Engineer: The target is a DUF1572 family protein from Alicyclobacillus.

Target sequence: MGIRDEGMENLDEVVLSLHRDKMLDLEHRWVNALQQLNDDDLNWRPNDLSNSIANLVVHIAGNFRQRFVSGIGGEPDNRDRNEEFNTRQRFTKQELVNILTEHFAIVHRSMLSMTSQMLNQVYNIQGRDVSGLDVIFGVATHVSEHLGQVLFIAKLRLGEEYQIQVLPHERK

Starting minibinder sequence: SPKEFVIDFFRSLDDRELARYASRIASKLRRGESLRNFTPEEILVLLAFMWFGDELFDFDGDDFDD

The two are predicted to dock like this:
Amino acid sequence: MGIRDEGMENLDEVVLSLHRDKMLDLEHRWVNALQQLNDDDLNWRPNDLSNSIANLVVHIAGNFRQRFVSGIGGEPDNRDRNEEFNTRQRFTKQELVNILTEHFAIVHRSMLSMTSQMLNQVYNIQGRDVSGLDVIFGVATHVSEHLGQVLFIAKLRLGEEYQIQVLPHERK
Amino acid sequence: SPKEFVIDFFRSLDDRELARYASRIASKLRRGESLRNFTPEEILVLLAFMWFGDELFDFDGDDFDD
């Protein structure tokens, strides 16, 4: 069966639709986790080999800009990845939530404007050639992996006080 | 809907088809191949596995998340 030849000729539309929804759900889950924590929790590192939630927020923001503003958008790449993990800067909850929502907004706008041609196009990101499809899957996977780290830290800090929430698409 | 399309495709596969797709996907991922080199069917299987695994595989371990 030629899936790309059918009325759902838009495998690319399926991919985009599902990833648009996933990124919205991921943003809600990230924000829900951060809102339960205080500034100390958000800047806390479990040990010297581990990152704080604050580190992870700045890190995914850099990833989003590098992929969607620089790679796909064509703007200069000014990312300093190493600085995303420095331990000298302390963030407030409000600063982190703002960083998070502003950078998810970049992704949402980018994904709304993406076309099948852009998914199949090749971009140079970090000196590597990757397709728009690679970017979409990679960004969602990367953000989801770090959400796991965020949730783990949140549960370490709050224990039984951490409130599990149902994702919007699971509520029905 | 996009979700139903992916789930319906996945559920239409017999065990041999699924094993073939899974093997090809795993090999391509290990080599770092671009997803643009994946067939439409491989993309659909990948979507099902990555985003709908809990629903498709009846995991008992949804306690990690809100």

Analyst: Every structure and binding outcome here is computed, not measured.

Engineer: Is binding diminished when the binder carries L35S, R36I and L47T?

Analyst: Yes, predicted binding falls sharply, and no reliable complex emerges. In the starting binder, loop residue L35 rests against target L133, D134 and F137, with a backbone hydrogen bond to D134. R36 meets target S131, and L47, in the third helix, covers target L18 and F137. Trading both leucines for small polar residues plausibly strips away hydrophobic contact, though no single swap can be blamed. The starting binder remains our template, the best design so far.

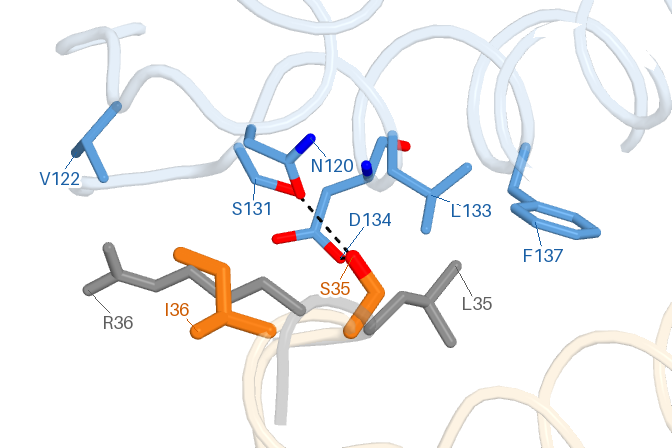
L35S and R36I near target S131, L133, D134 and F137, with old side chains gray, new ones orange and target residues blue. Each close-up shows one of several predicted models, with close polar atoms joined by dashes; a bond that most other predictions lack is treated as absent in the text.

Engineer: P2L in the first helix: good idea or bad idea?

Analyst: Bad idea; predicted binding drops. Proline lies against target V14, S17 and L18. Leucine keeps V14 and L18 but leaves S17, and binder L47 loses target L18. The larger side chain may disturb how the helices sit, so proline stays.

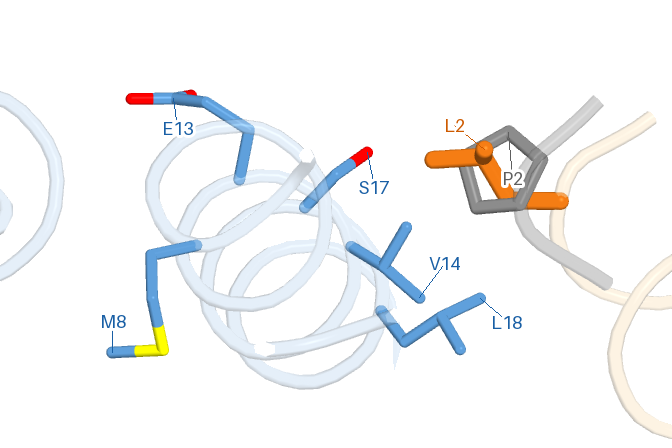
P2L beside target V14, S17 and L18.

Engineer: Are S34T, L47K and F64Y together harmful or helpful?

Analyst: Very harmful in the prediction, which yields no trustworthy arrangement of the pair. Binder S34 normally hydrogen-bonds to target S131 and D134, while F64 has no stable contact. I suspect L47K, since it puts a charge where leucine meets the greasy target L18 and F137, but that swap isn't isolated. None is kept.

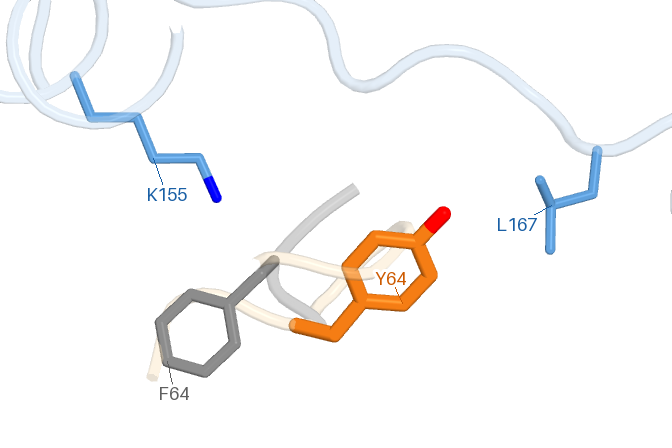
F64Y with target K155 and L167.

Engineer: Any binding penalty from F64L alone?

Analyst: None predicted, and no bonus either. Neither residue makes lasting contact with the target from this spot in the binder's tail, so the ring seems dispensable. The template is unchanged.

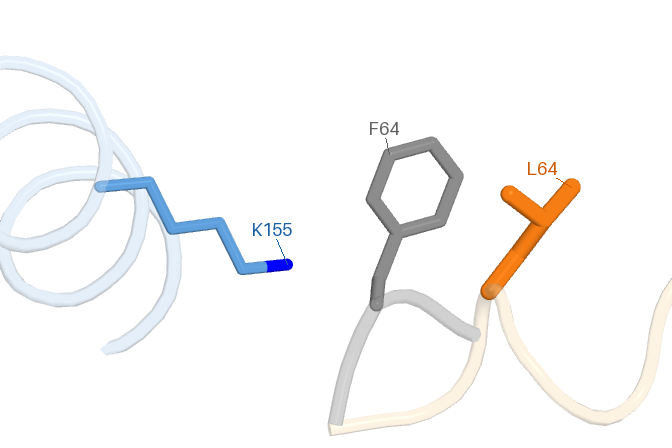
F64L with target K155.

Engineer: With L47M, would the binder hold on more firmly?

Analyst: No, about as firmly as before, by the prediction. Methionine retains target L18 and F137 and adds V15. Meanwhile, binder W51 loses its hydrogen bond to target H19, and binder D66 its salt bridge to target R29. Another flexible hydrophobic residue evidently fits here, but leucine stays.

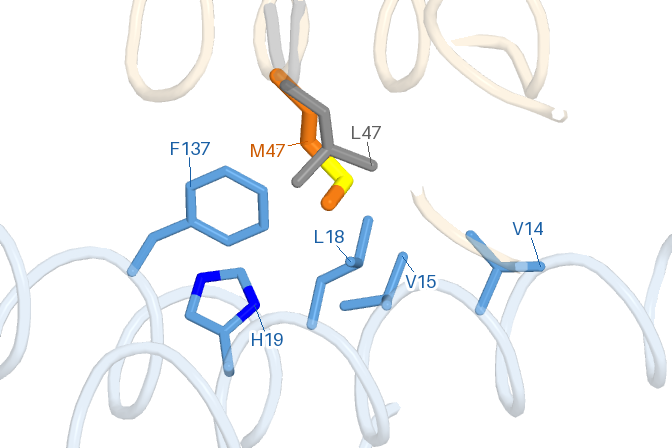
L47M among target V15, L18 and F137.

Engineer: Is binding diminished in the L46F variant?

Analyst: No, predicted binding is about level. Both residues touch target F137 from the third helix. Binder E41 gains a salt bridge to target R4, and binder M50 shifts from target F137 to T141. The ring appears to rearrange contacts without a net benefit, and it isn't adopted.

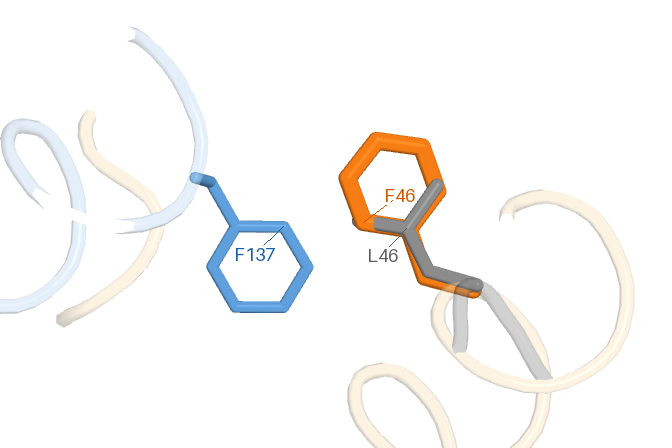
L46F beside target F137.

Engineer: What about K3W, good idea or bad?

Analyst: Bad; modelled affinity falls. Lysine in the first helix only grazes target L18, and tryptophan does no more, so the contacts don't explain the loss. We keep lysine.

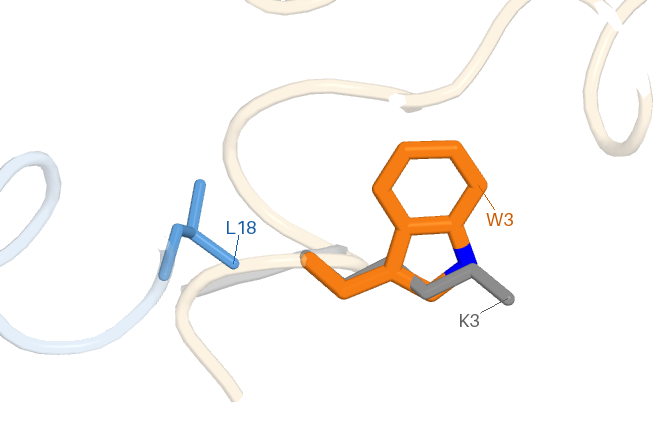
K3W near target L18.

Engineer: Is D66N, at the binder's very end, harmful or helpful?

Analyst: Neither; it is predicted to be roughly neutral. Aspartate forms a salt bridge with target R29 and touches Q165. Uncharged asparagine gives those up and merely brushes target K155 and I164. That salt bridge apparently contributes little, perhaps because the tail is mobile. The template stands.

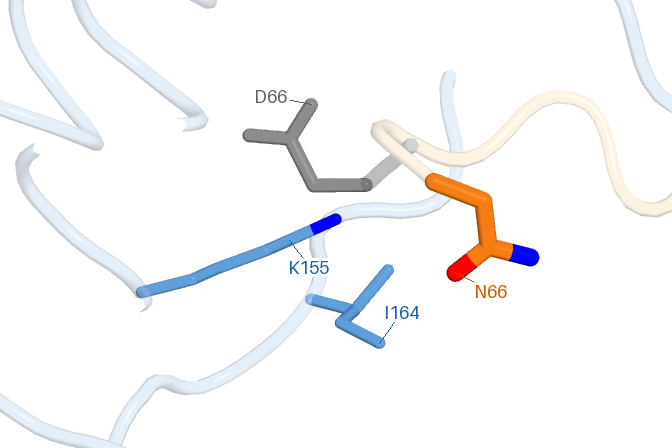
D66N near target K155 and I164, with the old binder overlaid on the new pose.

Engineer: Any penalty from combining P40E, D65S and D66L?

Analyst: None expected, and no gain. In the third helix, E40 makes fuller contact with target L11 than proline does. Binder position 65 stays in glancing contact with target K155 and I164, while L66 cannot form the bridge to target R29. Effects could cancel, but the tail's negative charges again look optional. Nothing carries forward.

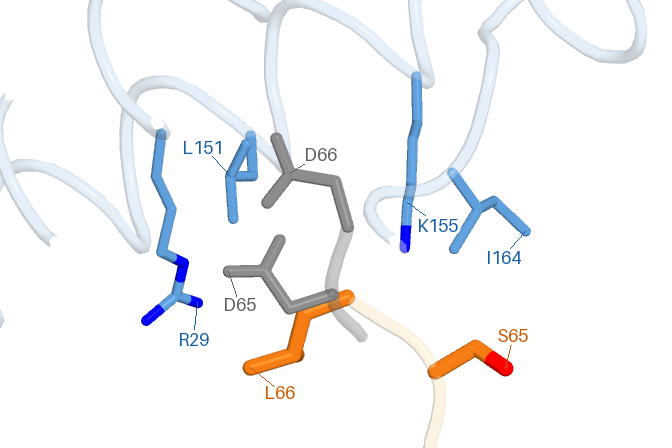
D65S and D66L near target R29, L151, K155 and I164, with the old binder overlaid on the new pose.

Engineer: Would S34Y give a firmer hold?

Analyst: No, a weaker one is predicted. The binder's loop serine hydrogen-bonds to target S131 and D134. Tyrosine bonds instead to the backbone of target D129 and leans on D129, V130 and D134. That extra surface apparently can't replace a small hydroxyl-bearing residue's close polar fit. Serine stays.

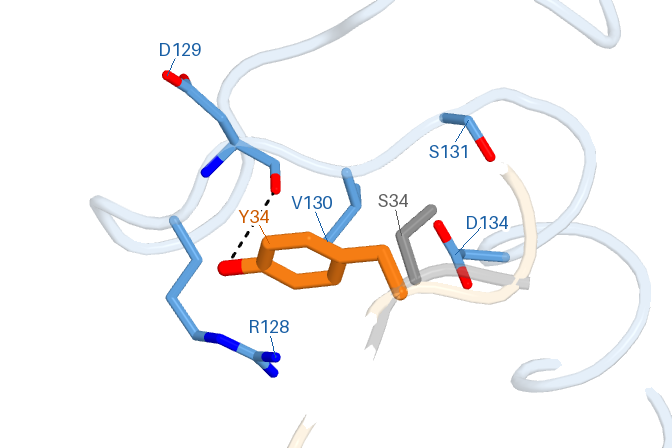
S34Y among target D129, V130, S131 and D134.

Engineer: Is binding diminished in the W51F variant?

Analyst: No, it is predicted to be enhanced. Tryptophan, in the third helix, hydrogen-bonds to target H19 and contacts H19, K22 and A140. Phenylalanine gives up the bond and A140, keeps against H19 and K22, and reaches target L18. The smaller, nonpolar ring probably fits well enough to outweigh the lost bond. This design becomes the template.

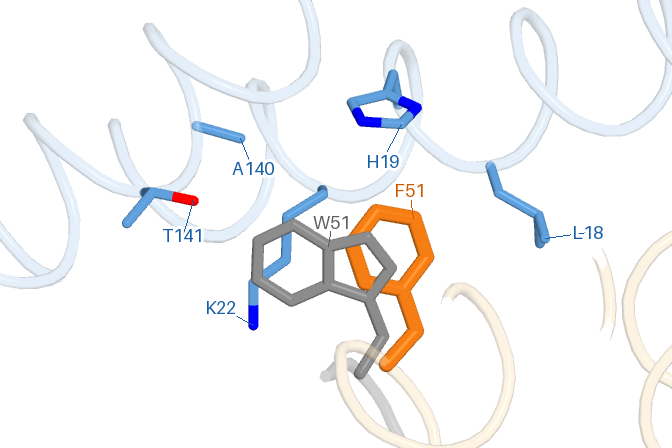
W51F among target L18, H19, K22 and A140.

Engineer: R36L: good idea or bad idea?

Analyst: Good idea; computed affinity rises. In the current template, this loop arginine lies against target N120 and S131 with no salt bridge. Leucine preserves those contacts and adds target L133, while binder P40 settles against target L11. A hydrophobic side chain likely suits L133 better than a charged one. R36L joins W51F in the template.

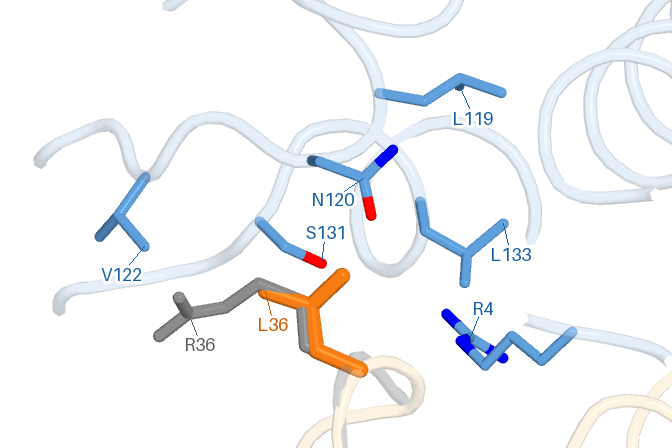
R36L near target N120, S131 and L133.

Engineer: Is D62S harmful or helpful?

Analyst: Neither, according to the prediction. The tail aspartate only skims target P168, and serine has no persistent partner. Binder L36 also loses target L133 without an evident cost, so that contact may not be the whole explanation for R36L. We keep D62.

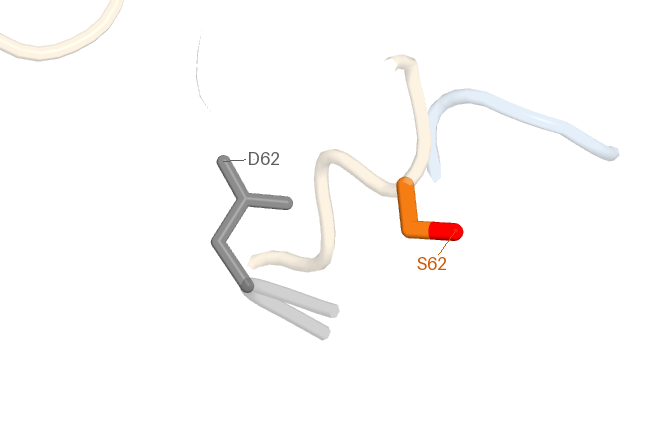
D62S with the old binder overlaid on the new pose and no target residue close enough to draw.

Engineer: Any binding penalty from D65F?

Analyst: No predicted penalty, and no bonus. Aspartate lightly touches target K155, I164 and P168, whereas phenylalanine finds no settled contact. Binder D66 loses its bridge to target R29, again with little consequence. The ring doesn't seem to anchor the tail and isn't retained.

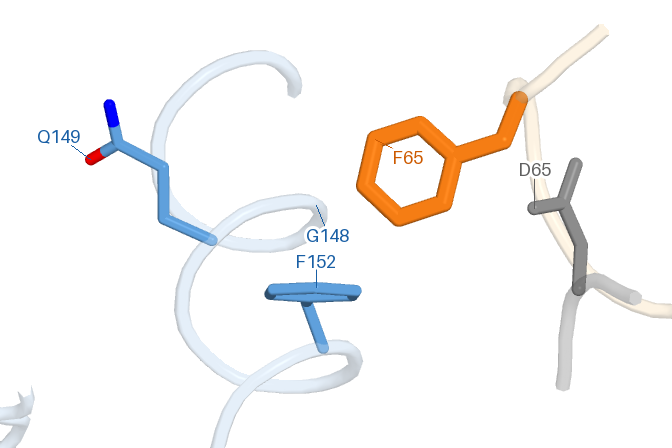
D65F with target G148, Q149 and F152, the old binder overlaid on the new pose.

Engineer: Would P40S make the binder hold more firmly?

Analyst: No, the modelled hold is about the same. Proline now contacts target I3 and L11, while serine just grazes L11, and the bridge from binder D66 to target R29 disappears. Position 40 looks tolerant, as the earlier design with glutamate also suggests. Proline stays.

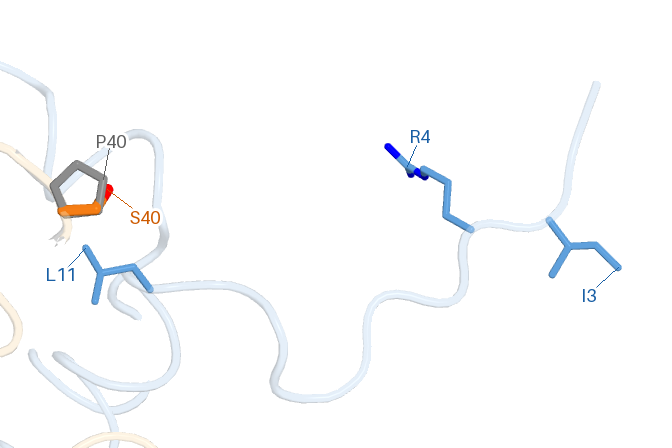
P40S near target I3, R4 and L11.

Engineer: Is binding diminished with P2A, I43L and L44V together?

Analyst: No, predicted binding improves. Alanine keeps target V14 and L18 but drops S17. Leucine does likewise at that position, so losing S17 is unlikely to explain the P2L result alone. In the third helix, I43 and L44 both touch target L11 beforehand; now L43 meets target L133 and V44 meets target M8. Binder F5 gains target G7 and M8, and binder V6 gains target L18, though binder L35 loses some contact with target D134.

This suggests that the helices reseat against the hydrophobic surface. The credit belongs to the combination, and all three swaps enter the template.

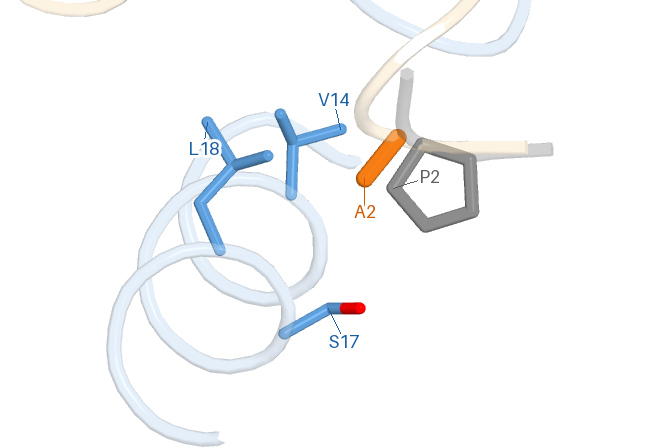
P2A beside target V14, S17 and L18.

Engineer: And E55S, good idea or bad?

Analyst: Bad idea; binding is expected to weaken. The third-helix glutamate only brushes target H169, and serine has no regular contact. Farther away, binder F9, E41 and V44 all lose target M8, with V44 moving to target I3. Losing the cover over M8 may be the cost, though the contacts don't show how this swap causes it. Glutamate stays.

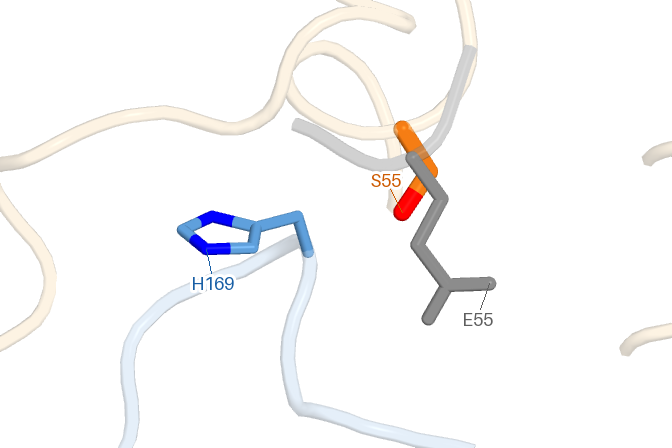
E55S near target H169.

Engineer: Are I7L, N37S and M50V harmful or helpful as a set?

Analyst: Neither; they come out roughly neutral in the prediction. Binder positions 7, in the first helix, and 37, in the loop, make no consistent target contact before or after. In the third helix, valine still reaches target F137 as methionine does, so a shorter hydrophobic residue seems adequate. The template is unchanged.

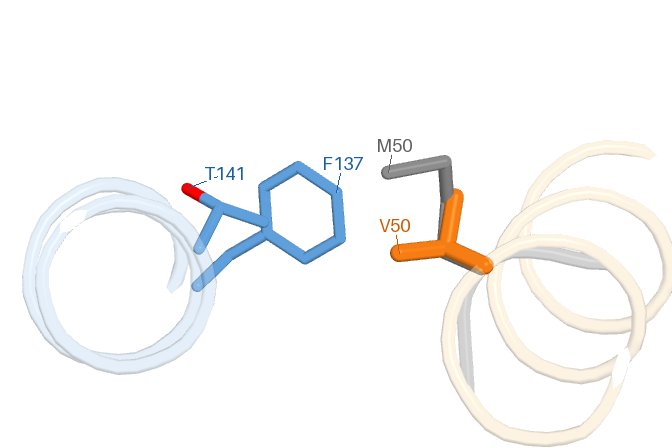
M50V near target F137 and T141.

Engineer: Any binding penalty from F51A?

Analyst: Yes, a predicted penalty. In this template, phenylalanine spans target L18, H19, K22, F137 and A140, while alanine hardly reaches K22. Binder M50 gains target H19 and a backbone hydrogen bond to K22, and binder L47 trades target F137 for V15, but these shifts don't compensate. Alongside the tryptophan result, this suggests a site that needs filling, with phenylalanine the best fit of the three. F51 stays.

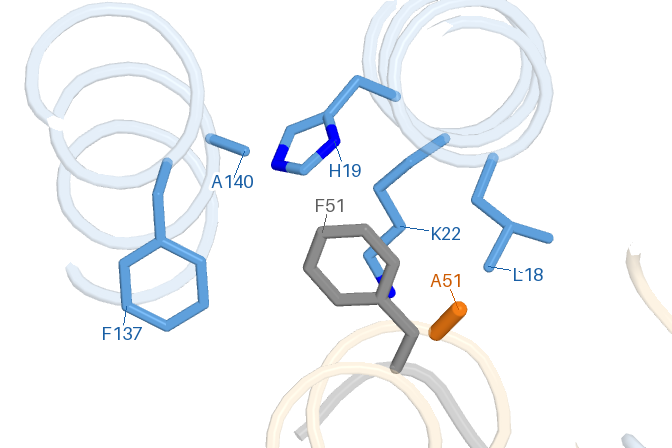
F51A among target L18, H19, K22, F137 and A140.

Engineer: Which design is best overall?

Analyst: The one carrying P2A, R36L, I43L, L44V and W51F. It is predicted to bind far better than the starting binder, with a confidently modelled interface.

Final sequence: SAKEFVIDFFRSLDDRELARYASRIASKLRRGESLLNFTPEELVVLLAFMFFGDELFDFDGDDFDD

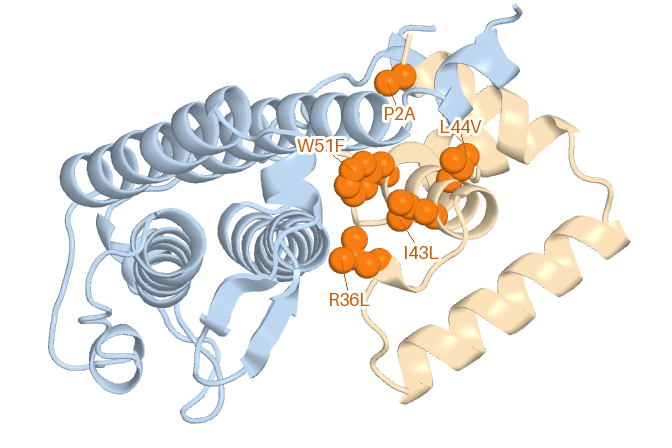
The final complex, with the target pale blue, the binder pale orange and side chains that differ from the start as orange spheres.

Engineer: So what does this target want from a binder?

Analyst: The predictions favor hydrophobic side chains of the right size over target M8, V14, L18, L133 and F137. From the binder's third helix, that means phenylalanine at 51 and leucine or methionine at 47, with nonpolar residues at 46 and 50, where size matters less. L43 and V44 are favored together with a small A2, in an arrangement that brings binder F5, V6 and F9 against target M8 or L18.

In the loop, the predictions favor a small S34 hydrogen-bonding to target D134, and leucine at 36. L35 covers target L133 and F137 and looks worth preserving, though it is never changed alone.

They disfavor leucine at binder position 2, tryptophan at 3, tyrosine at 34, alanine at 51 and serine at 55. Polar or charged residues at 35 and 47 are suspect, on evidence from combined swaps only. Changes to the binder's tail offer little predicted gain, and its salt bridge to target R29 appears dispensable.